# A nanobody against the PC4 domain of Volvox p15

The starting design was a 119-residue nanobody modelled against the C-terminal domain-containing protein of the transcriptional coactivator p15 (PC4) family from *Volvox reticuliferus*. Every structure and outcome here reflects a prediction model's view of the interface, and none was measured in a laboratory.

Target sequence: MLPGKKGIALSPADWATLSSHLADVDAALKRRDMGFCLQLSGMRRVSLSEFKGVTYVGVREYYDKGSGELVPGQKGLNMNPAQWGACVAGAPAITAALQQAQAGR

Starting nanobody, numbered sequentially rather than by an antibody scheme: QVQLQESGGGLVQAGGSLRLSCAASGTSIRYSPMGWYRQAPGKQREWVAGIASNGNTNYADFVKGRFTISRDNAKNTVFLQMNSLKPEDTAVYYCNRIKILGNSERDPWGKGTQVTVSS

The two are predicted to dock like this:
């Protein structure tokens, strides 16, 4: 069972930011760069975490409590490498769908 | 294999200024939130300032606008401009990536750079 309940939704702007950096996230995952932290809007960030030898790509709210550390919030999701791979493979379709929805508004 | 090298410290009179530099090697800091920390004798290392990957900054309360953190991703370097220095700022200053609680351990700390502020 993965940590936390899912409840975070990315805005179209956050998706645009994430999708424009997929190669960088993927490279960080491959080299296990645990300091990787792509800023999204507000308190949301893309970061890496490890549990029982598996490195996850996470999208989560983080809080800066003024102590020089980022504290993870309860809202977020973690993707194992297979889930991350599916996200990457599906990204063009998601992007196209969002562009159509924004254009039809 | 990450190495952090701090420089720019020295002895300065109260009210003076210093500019610290932190050169990183063995990794790119482009997508890393970075911080400056300090440790005075007999005290725990404490956070001074932070800068996010997108350039957003934040500061400990005791800074009160006297210090400015900045970064140059092309040079893989972080800076701390320190103005209006006080004897209480005397410490060894270190840089490091900001810890993301629950993730992996920090990079190894560098040797630091000594800042001594005389009254």
């Amino acid at each position: 069972m993965l940590p936390g309940k899912k409840g975070i939704a990315l805005s179209p702007a956050d998706w645009a930011t994430l999708s424009s950096h997929l190669a960088d996230v993927d490279a960080a995952l491959k080299r296990r760069d645990m300091g990787f932290c792509l800023q999204l809007s507000g308190m949301r960030r893309v970061s890496l975490s490890e549990f029982k030898g598996v490195t996850y790509v996470g999208v989560r709210e983080y809080y800066d409590k003024g102590s020089g550390e980022l504290v993870p919030g309860q809202k977020g999701l973690n993707m194992n490498p297979a889930q991350w791979g599916a996200c990457v493979a599906g990204a063009p379709a998601i992007t196209a769908a969002l562009q159509q929805a924004q254009a039809g508004r | 294999q990450v190495q952090l090298q701090e420089s720019g410290g020295g002895l300065v009179q109260a009210g003076g200024s210093l500019r610290l530099s932190c050169a990183a090697s063995g990794t790119s800091i482009r997508y890393s939130p970075m911080g400056w920390y300090r440790q005075a004798p007999g005290k725990q290392r404490e956070w001074v300032a932070g800068i996010a990957s997108n350039g957003n900054t934040n500061y400990a309360d005791f800074v009160k606008g006297r210090f400015t953190i900045s970064r140059d991703n092309a040079k893989n370097t972080v800076f701390l401009q320190m103005n209006s220095l006080k004897p209480e700022d005397t410490a060894v200053y270190y840089c490091n990536r900001i810890k993301i609680l629950g993730n992996s351990e920090r990079d190894p700390w560098g040797k630091g750079t000594q800042v001594t502020v005389s009254s």

CDR1 lay between a target helix and the loop spanning D33 to C37, while CDR2 reached the target's C37, Q39 and D64. CDR3 ran beside the target strand carrying L70, and framework residue W47 rested on the target's G66 to G68. Each trial mutated the working design, the best nanobody so far, and was compared with it.

## CDR3 along the target strand

The first trial, I100->Y in CDR3, ranked worse. The isoleucine had nestled against the target's C37, Y62 and L70, whereas the tyrosine variant could not be placed reliably. A long ring with a polar tip may be too much for this nonpolar patch.

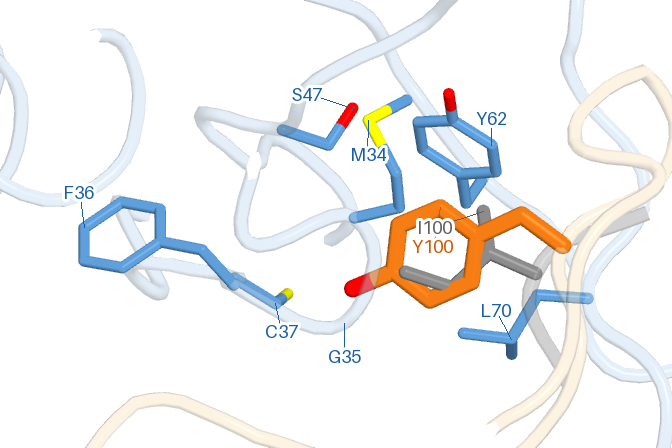
I100->Y near target C37, Y62 and L70, with the old side chain gray, the new one orange and target residues blue. In every panel, a dashed line is a polar contact in that particular model; some don't hold up in repeat predictions, and the text doesn't count them.

I98->K, also in CDR3, was predicted to be tolerated, with little change in rank. The isoleucine's contact with target G68 and E69 gave way to a salt bridge from the lysine to target D64, apparently an even exchange. The starting sequence remained the working design.

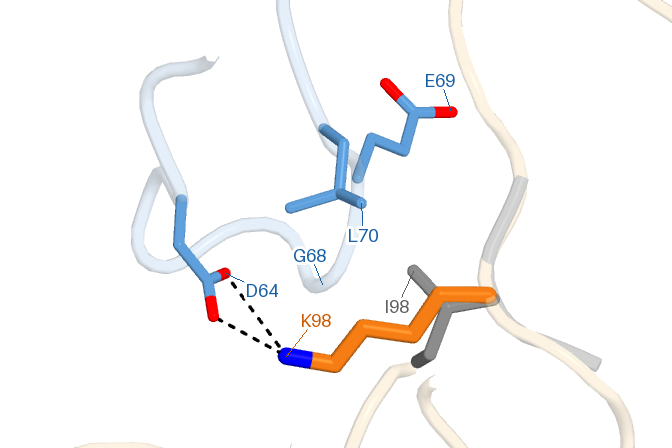
I98->K with target D64, G68, E69 and L70.

The predicted effect of combining S32->N in CDR1 with I100->L was negative. The serine had only grazed target G35, and the variant had no dependable pose to examine. Leucine branches differently from isoleucine and may have fitted the patch less well, but the larger asparagine could equally have been responsible.

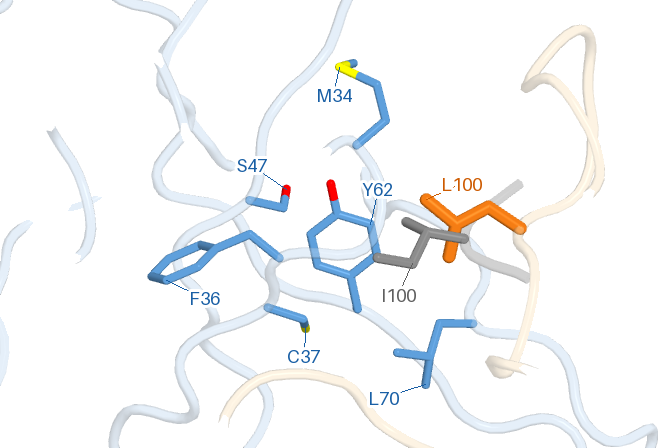
I100->L, laid onto the earlier design's pose, with target C37, Y62 and L70.

## The CDRs around the target's loop and helix

Y31->R in CDR1 with R97->H in CDR3 came out far behind in the prediction. The tyrosine had lain against target H21, D24, F36 and L38, and the arginine had formed a salt bridge with target D33. No reliable pose emerged. The pair put a charge into a partly nonpolar site and replaced the partner of D33 with a shorter, mostly neutral residue, and either could have been costly.

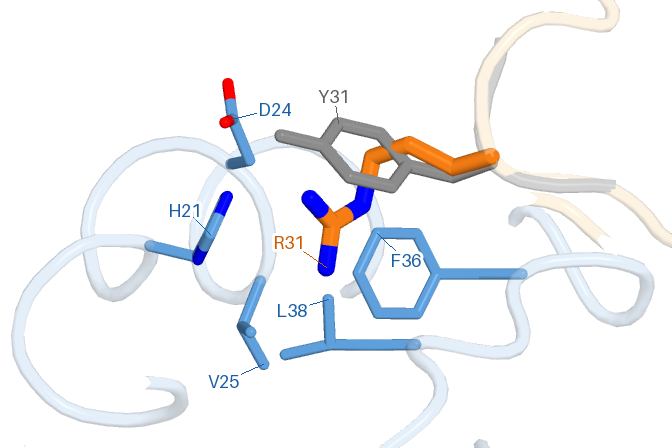
Y31->R, laid onto the earlier design's pose, with target H21, D24, F36 and L38.

P33->A in CDR1 and N58->K in CDR2 together left the ranking essentially level and were not kept. Alanine made less contact with target C37 than proline had, while lysine turned a hydrogen bond with target D64 into a salt bridge. The effects may have cancelled, or both may have been small.

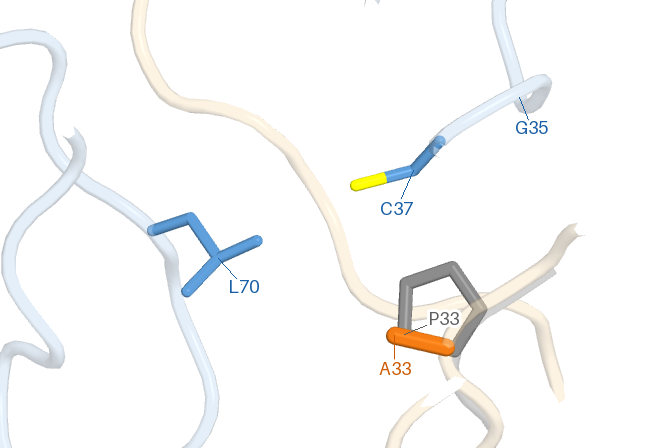
P33->A with target G35, C37 and L70.

S32->N, this time with K99->N in CDR3, was predicted to be damaging. K99 had shared a backbone hydrogen bond with target L70, which asparagine could in principle also make. The variant's placement was too uncertain to show what changed, though asparagine at position 32 had now appeared in two losing pairs.

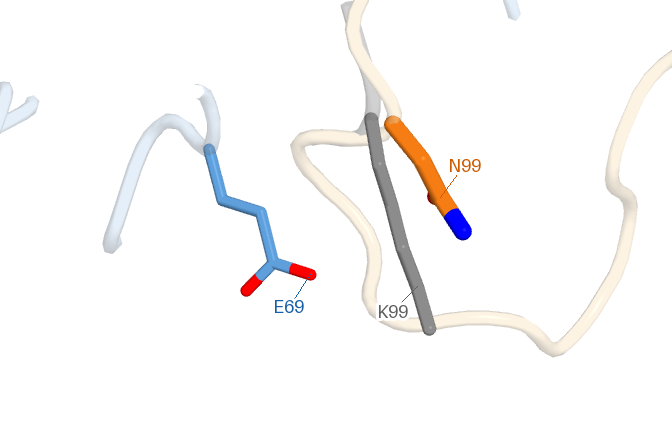
K99->N, laid onto the earlier design's pose, beside target E69.

Y31->F ranked better and entered the working design. Removing the hydroxyl cost the hydrogen bonds to target H21 and D24, yet the ring still met both, along with F36 and L38, and the backbone bond to target C37 survived. The binder's A52 and S53 also gained contact with target Q39. The ring thus seemed to be what this site valued, and a hydroxyl, which must shed water to bond, may not have repaid that cost.

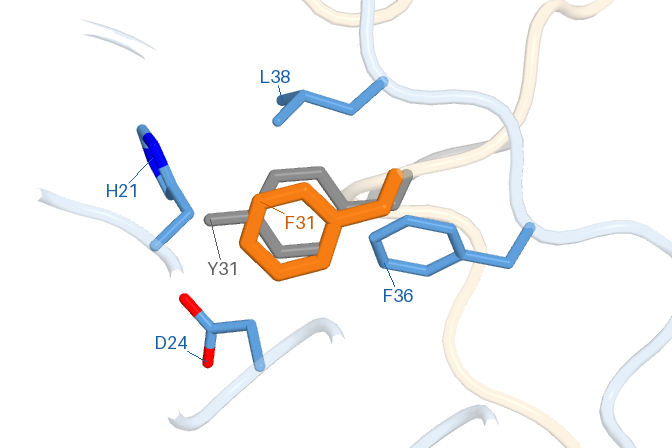
Y31->F among target H21, D24, F36 and L38.

## The strand pairing and the CDR1 contact surface

R30->F in CDR1 with L101->N in CDR3 ranked far worse. The arginine had just brushed target D24, and phenylalanine found no lasting partner. Asparagine kept the backbone bond to target L70 and touched P72, but gave up leucine's contacts with E69 and V71. A polar amide plausibly suited that surface poorly, although an exposed phenylalanine may also have contributed.

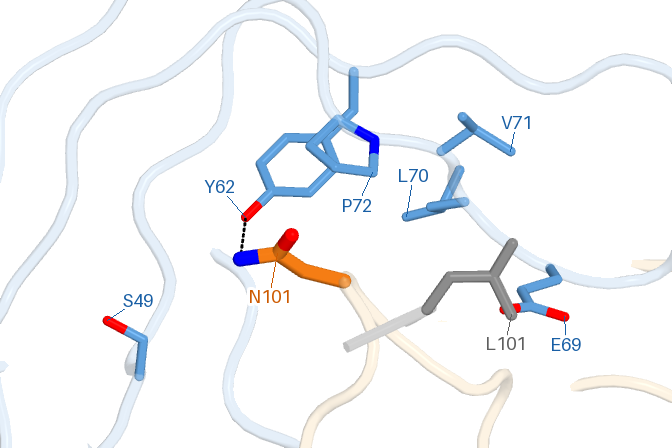
L101->N with target E69, L70, V71 and P72.

The next trial joined I98->K to L101->V, and the predicted effect was positive. Lysine again formed a salt bridge with target D64. Valine retained the backbone bond and lay along target E69, L70, V71 and P72, more of the strand than leucine had covered. Its beta-branched shape favors an extended backbone, which may suit this pairing. Because I98->K had been neutral earlier, valine is the likelier contributor, but it was never tested alone. Both mutations were carried forward.

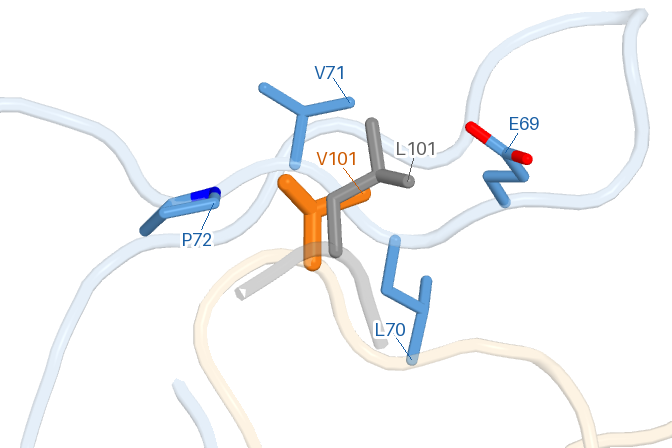
L101->V with target E69, L70, V71 and P72.

F31->R with A52->T in CDR2 was predicted to be highly damaging. The ring that had sat between the target helix and F36 was gone, a larger residue stood where alanine had skimmed target Q39, and the complex could not be modelled with confidence. This echoed the earlier result with arginine at position 31, again without isolating it.

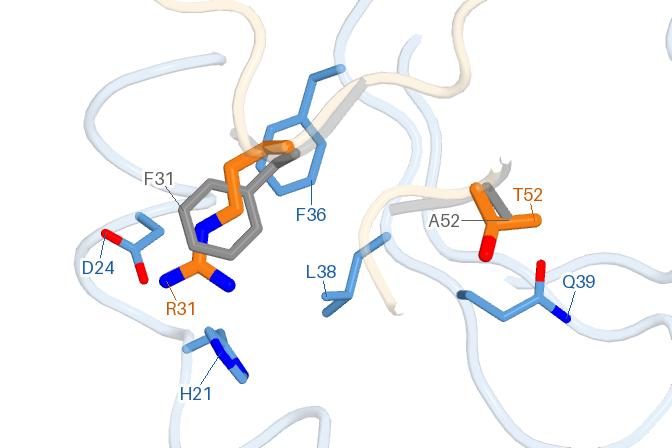
F31->R and A52->T, laid onto the earlier design's pose, with target H21, D24, F36, L38 and Q39.

P33->V and K99->I came out behind in the prediction. Isoleucine reproduced the lysine's contacts with target E69 and L70, though without a positive charge beside the glutamate. Valine kept proline's contact with target C37 but not with L70, and the binder's I100 lost touch with C37. Either the missing charge or the altered fit could account for the decline.

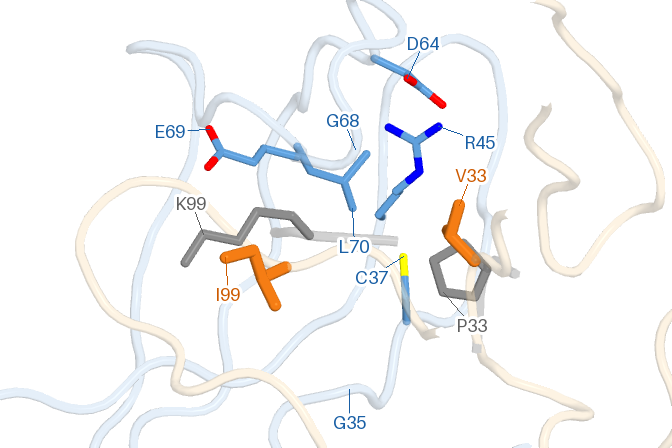
K99->I and P33->V with target C37, E69 and L70.

## CDR1 and CDR2 against the target backbone

A52->T with S53->P, both in CDR2, ranked far worse. Threonine, like alanine, made only glancing contact with target Q39. Serine had hydrogen-bonded to the backbone of target C37 and Q39, and proline, having no donor, could not. CDR1 also lost its bonds to target G35 and C37. Proline offers the clearer explanation, but threonine had been part of a large decline before.

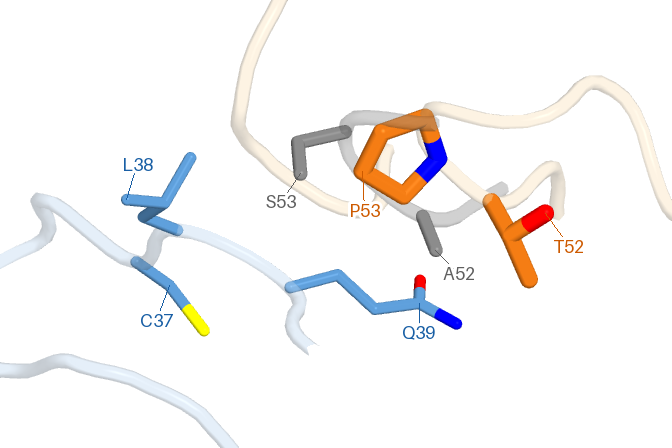
S53->P and A52->T with target C37, L38 and Q39.

The predicted effect of G26->M with S32->D, both in CDR1, was strongly negative. Position 26 stayed clear of the target with either residue. Aspartate lost the hydrogen bond that serine by now made to the backbone of target G35, and the bond from binder F31 to target C37 also disappeared. A new salt bridge from binder R30 to target D24 did not compensate. A negative charge near backbone carbonyls may have displaced the loop, or losing glycine may have changed its shape.

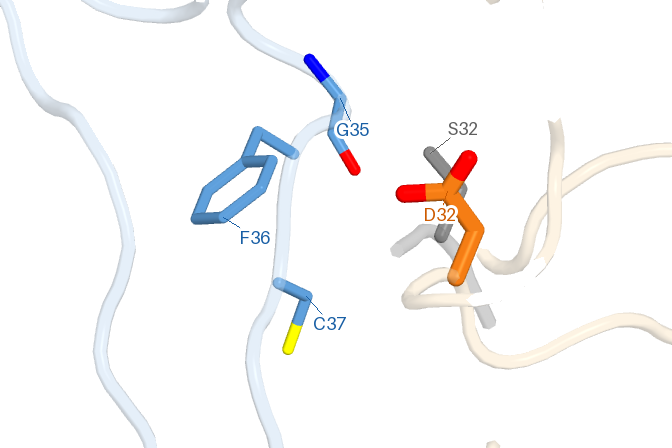
S32->D with target G35, F36 and C37.

S32->A with P33->A was predicted to be advantageous, and both joined the working design. The serine's bond to target G35 was lost, and the alanines touched the target only lightly, around G35, C37, R45 and L70. Elsewhere, binder A52 gained contact with target Q39 and binder K98 with target L70, while I100 left target C37. The contacts do not clearly explain the gain, though smaller side chains may have let the surfaces settle together.

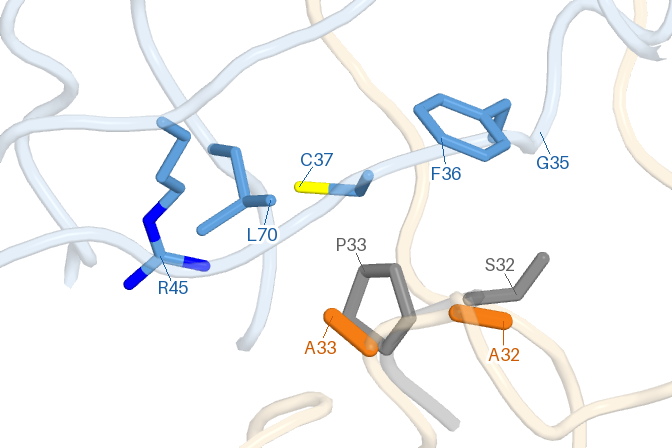
P33->A and S32->A with target G35, C37, R45 and L70.

A33->L ranked worse. Leucine pressed more fully against target C37 and L70 than alanine had, but binder K99 lost contact with target E69. The extra bulk may have nudged CDR3, so that a local gain came at a wider cost.

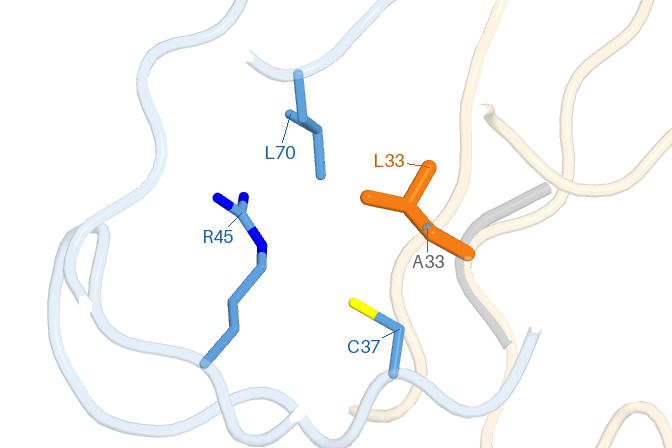
A33->L with target C37, R45 and L70.

N54->T in CDR2 came out behind in the prediction. Both residues rested against target Q39, so the contacts leave this unexplained. Asparagine readily adopts turn conformations that threonine resists, which is one possible reason.

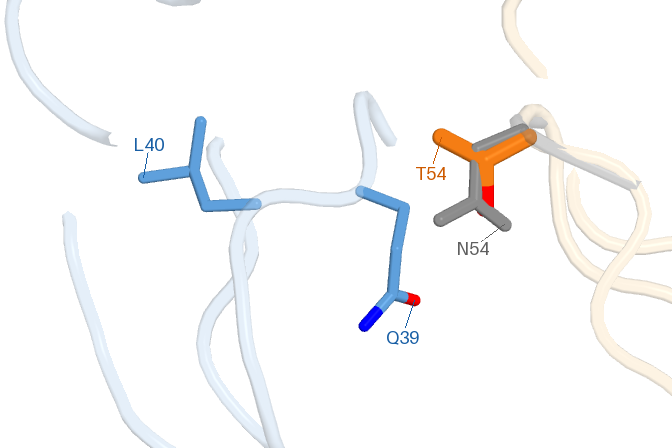
N54->T with target Q39 and L40.

## CDR3 near the target's D33 and M34

R97->L with N103->F was predicted to be severely damaging. Leucine could not replace the salt bridge to target D33, nor could phenylalanine supply asparagine's hydrogen bonds to the backbone of target M34 and L48. The variant had no trustworthy pose, and the two losses could not be separated.

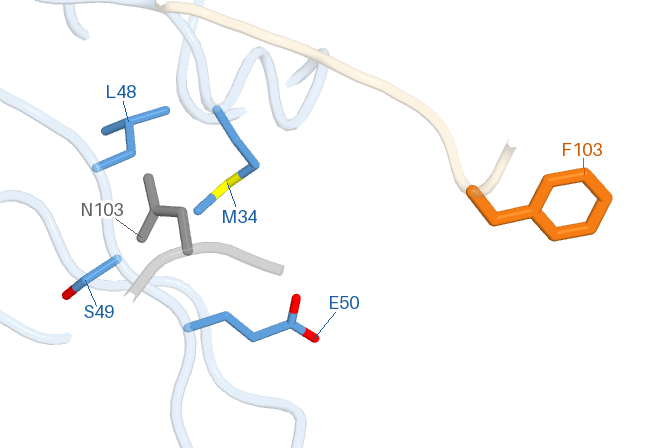
N103->F, laid onto the earlier design's pose, with target M34, L48, S49 and E50.

N103->Y on its own ranked worse. The ring found target S49, Y62 and P72, but the bonds to M34 and L48 were gone, and binder R97 and V101 each lost some contact. A compact amide appeared to hold this part of CDR3 better than a broad aromatic surface did.

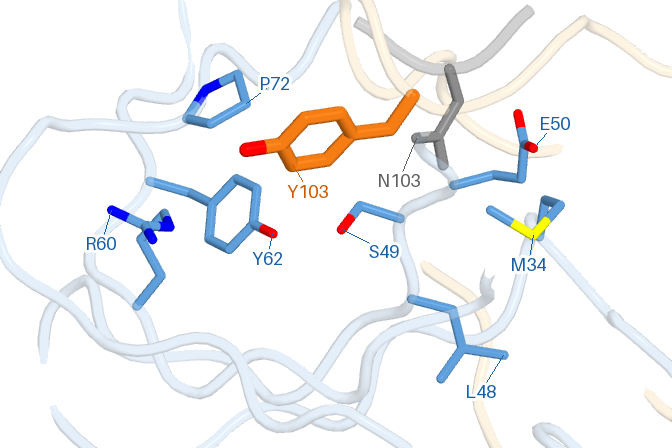
N103->Y with target M34, L48, S49, Y62 and P72.

## The resulting interface

The best design overall carried Y31->F, S32->A, P33->A, I98->K and L101->V. It ranked far better than the start, although confidence in its predicted interface was only moderate.

Final nanobody: QVQLQESGGGLVQAGGSLRLSCAASGTSIRFAAMGWYRQAPGKQREWVAGIASNGNTNYADFVKGRFTISRDNAKNTVFLQMNSLKPEDTAVYYCNRKKIVGNSERDPWGKGTQVTVSS

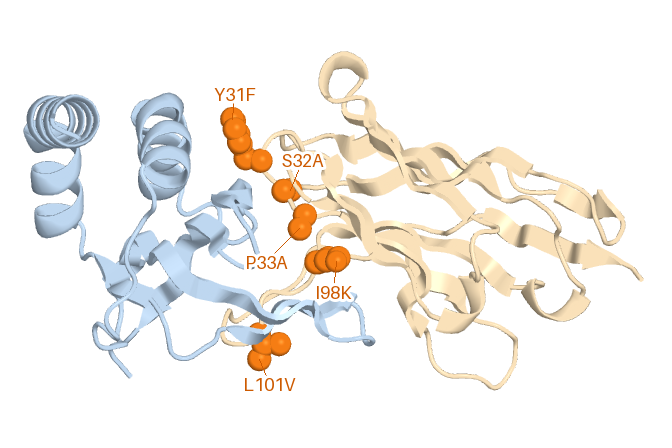
The whole final complex, with the target pale blue, the nanobody pale orange and the side chains that differ from the start as orange spheres.

For this target, the predictions favor a nonpolar aromatic ring at binder position 31, against target H21, D24, F36 and L38, followed by small residues at 32 and 33. In CDR3 they favor backbone pairing with target L70, supported by isoleucine at 100 and a compact hydrophobic residue such as valine at 101.

The preferred design surrounded this core with polar partners. Binder R97 and K98 paired with target D33 and D64, although the lysine alone brought no gain. Binder S53 and N103 hydrogen-bonded to the target backbone, and asparagine was preferred to threonine at binder position 54.

Single mutations argue against leucine at binder position 33 and tyrosine at 100 or 103. Paired mutations, less conclusively, argue against arginine at 31, asparagine or aspartate at 32, threonine at 52, proline at 53, asparagine at 101 and removing the positive charge at 97 or 99. Overall, the predictions favor modest side chains that leave the backbone hydrogen bonds intact over bulky ones that add surface contact.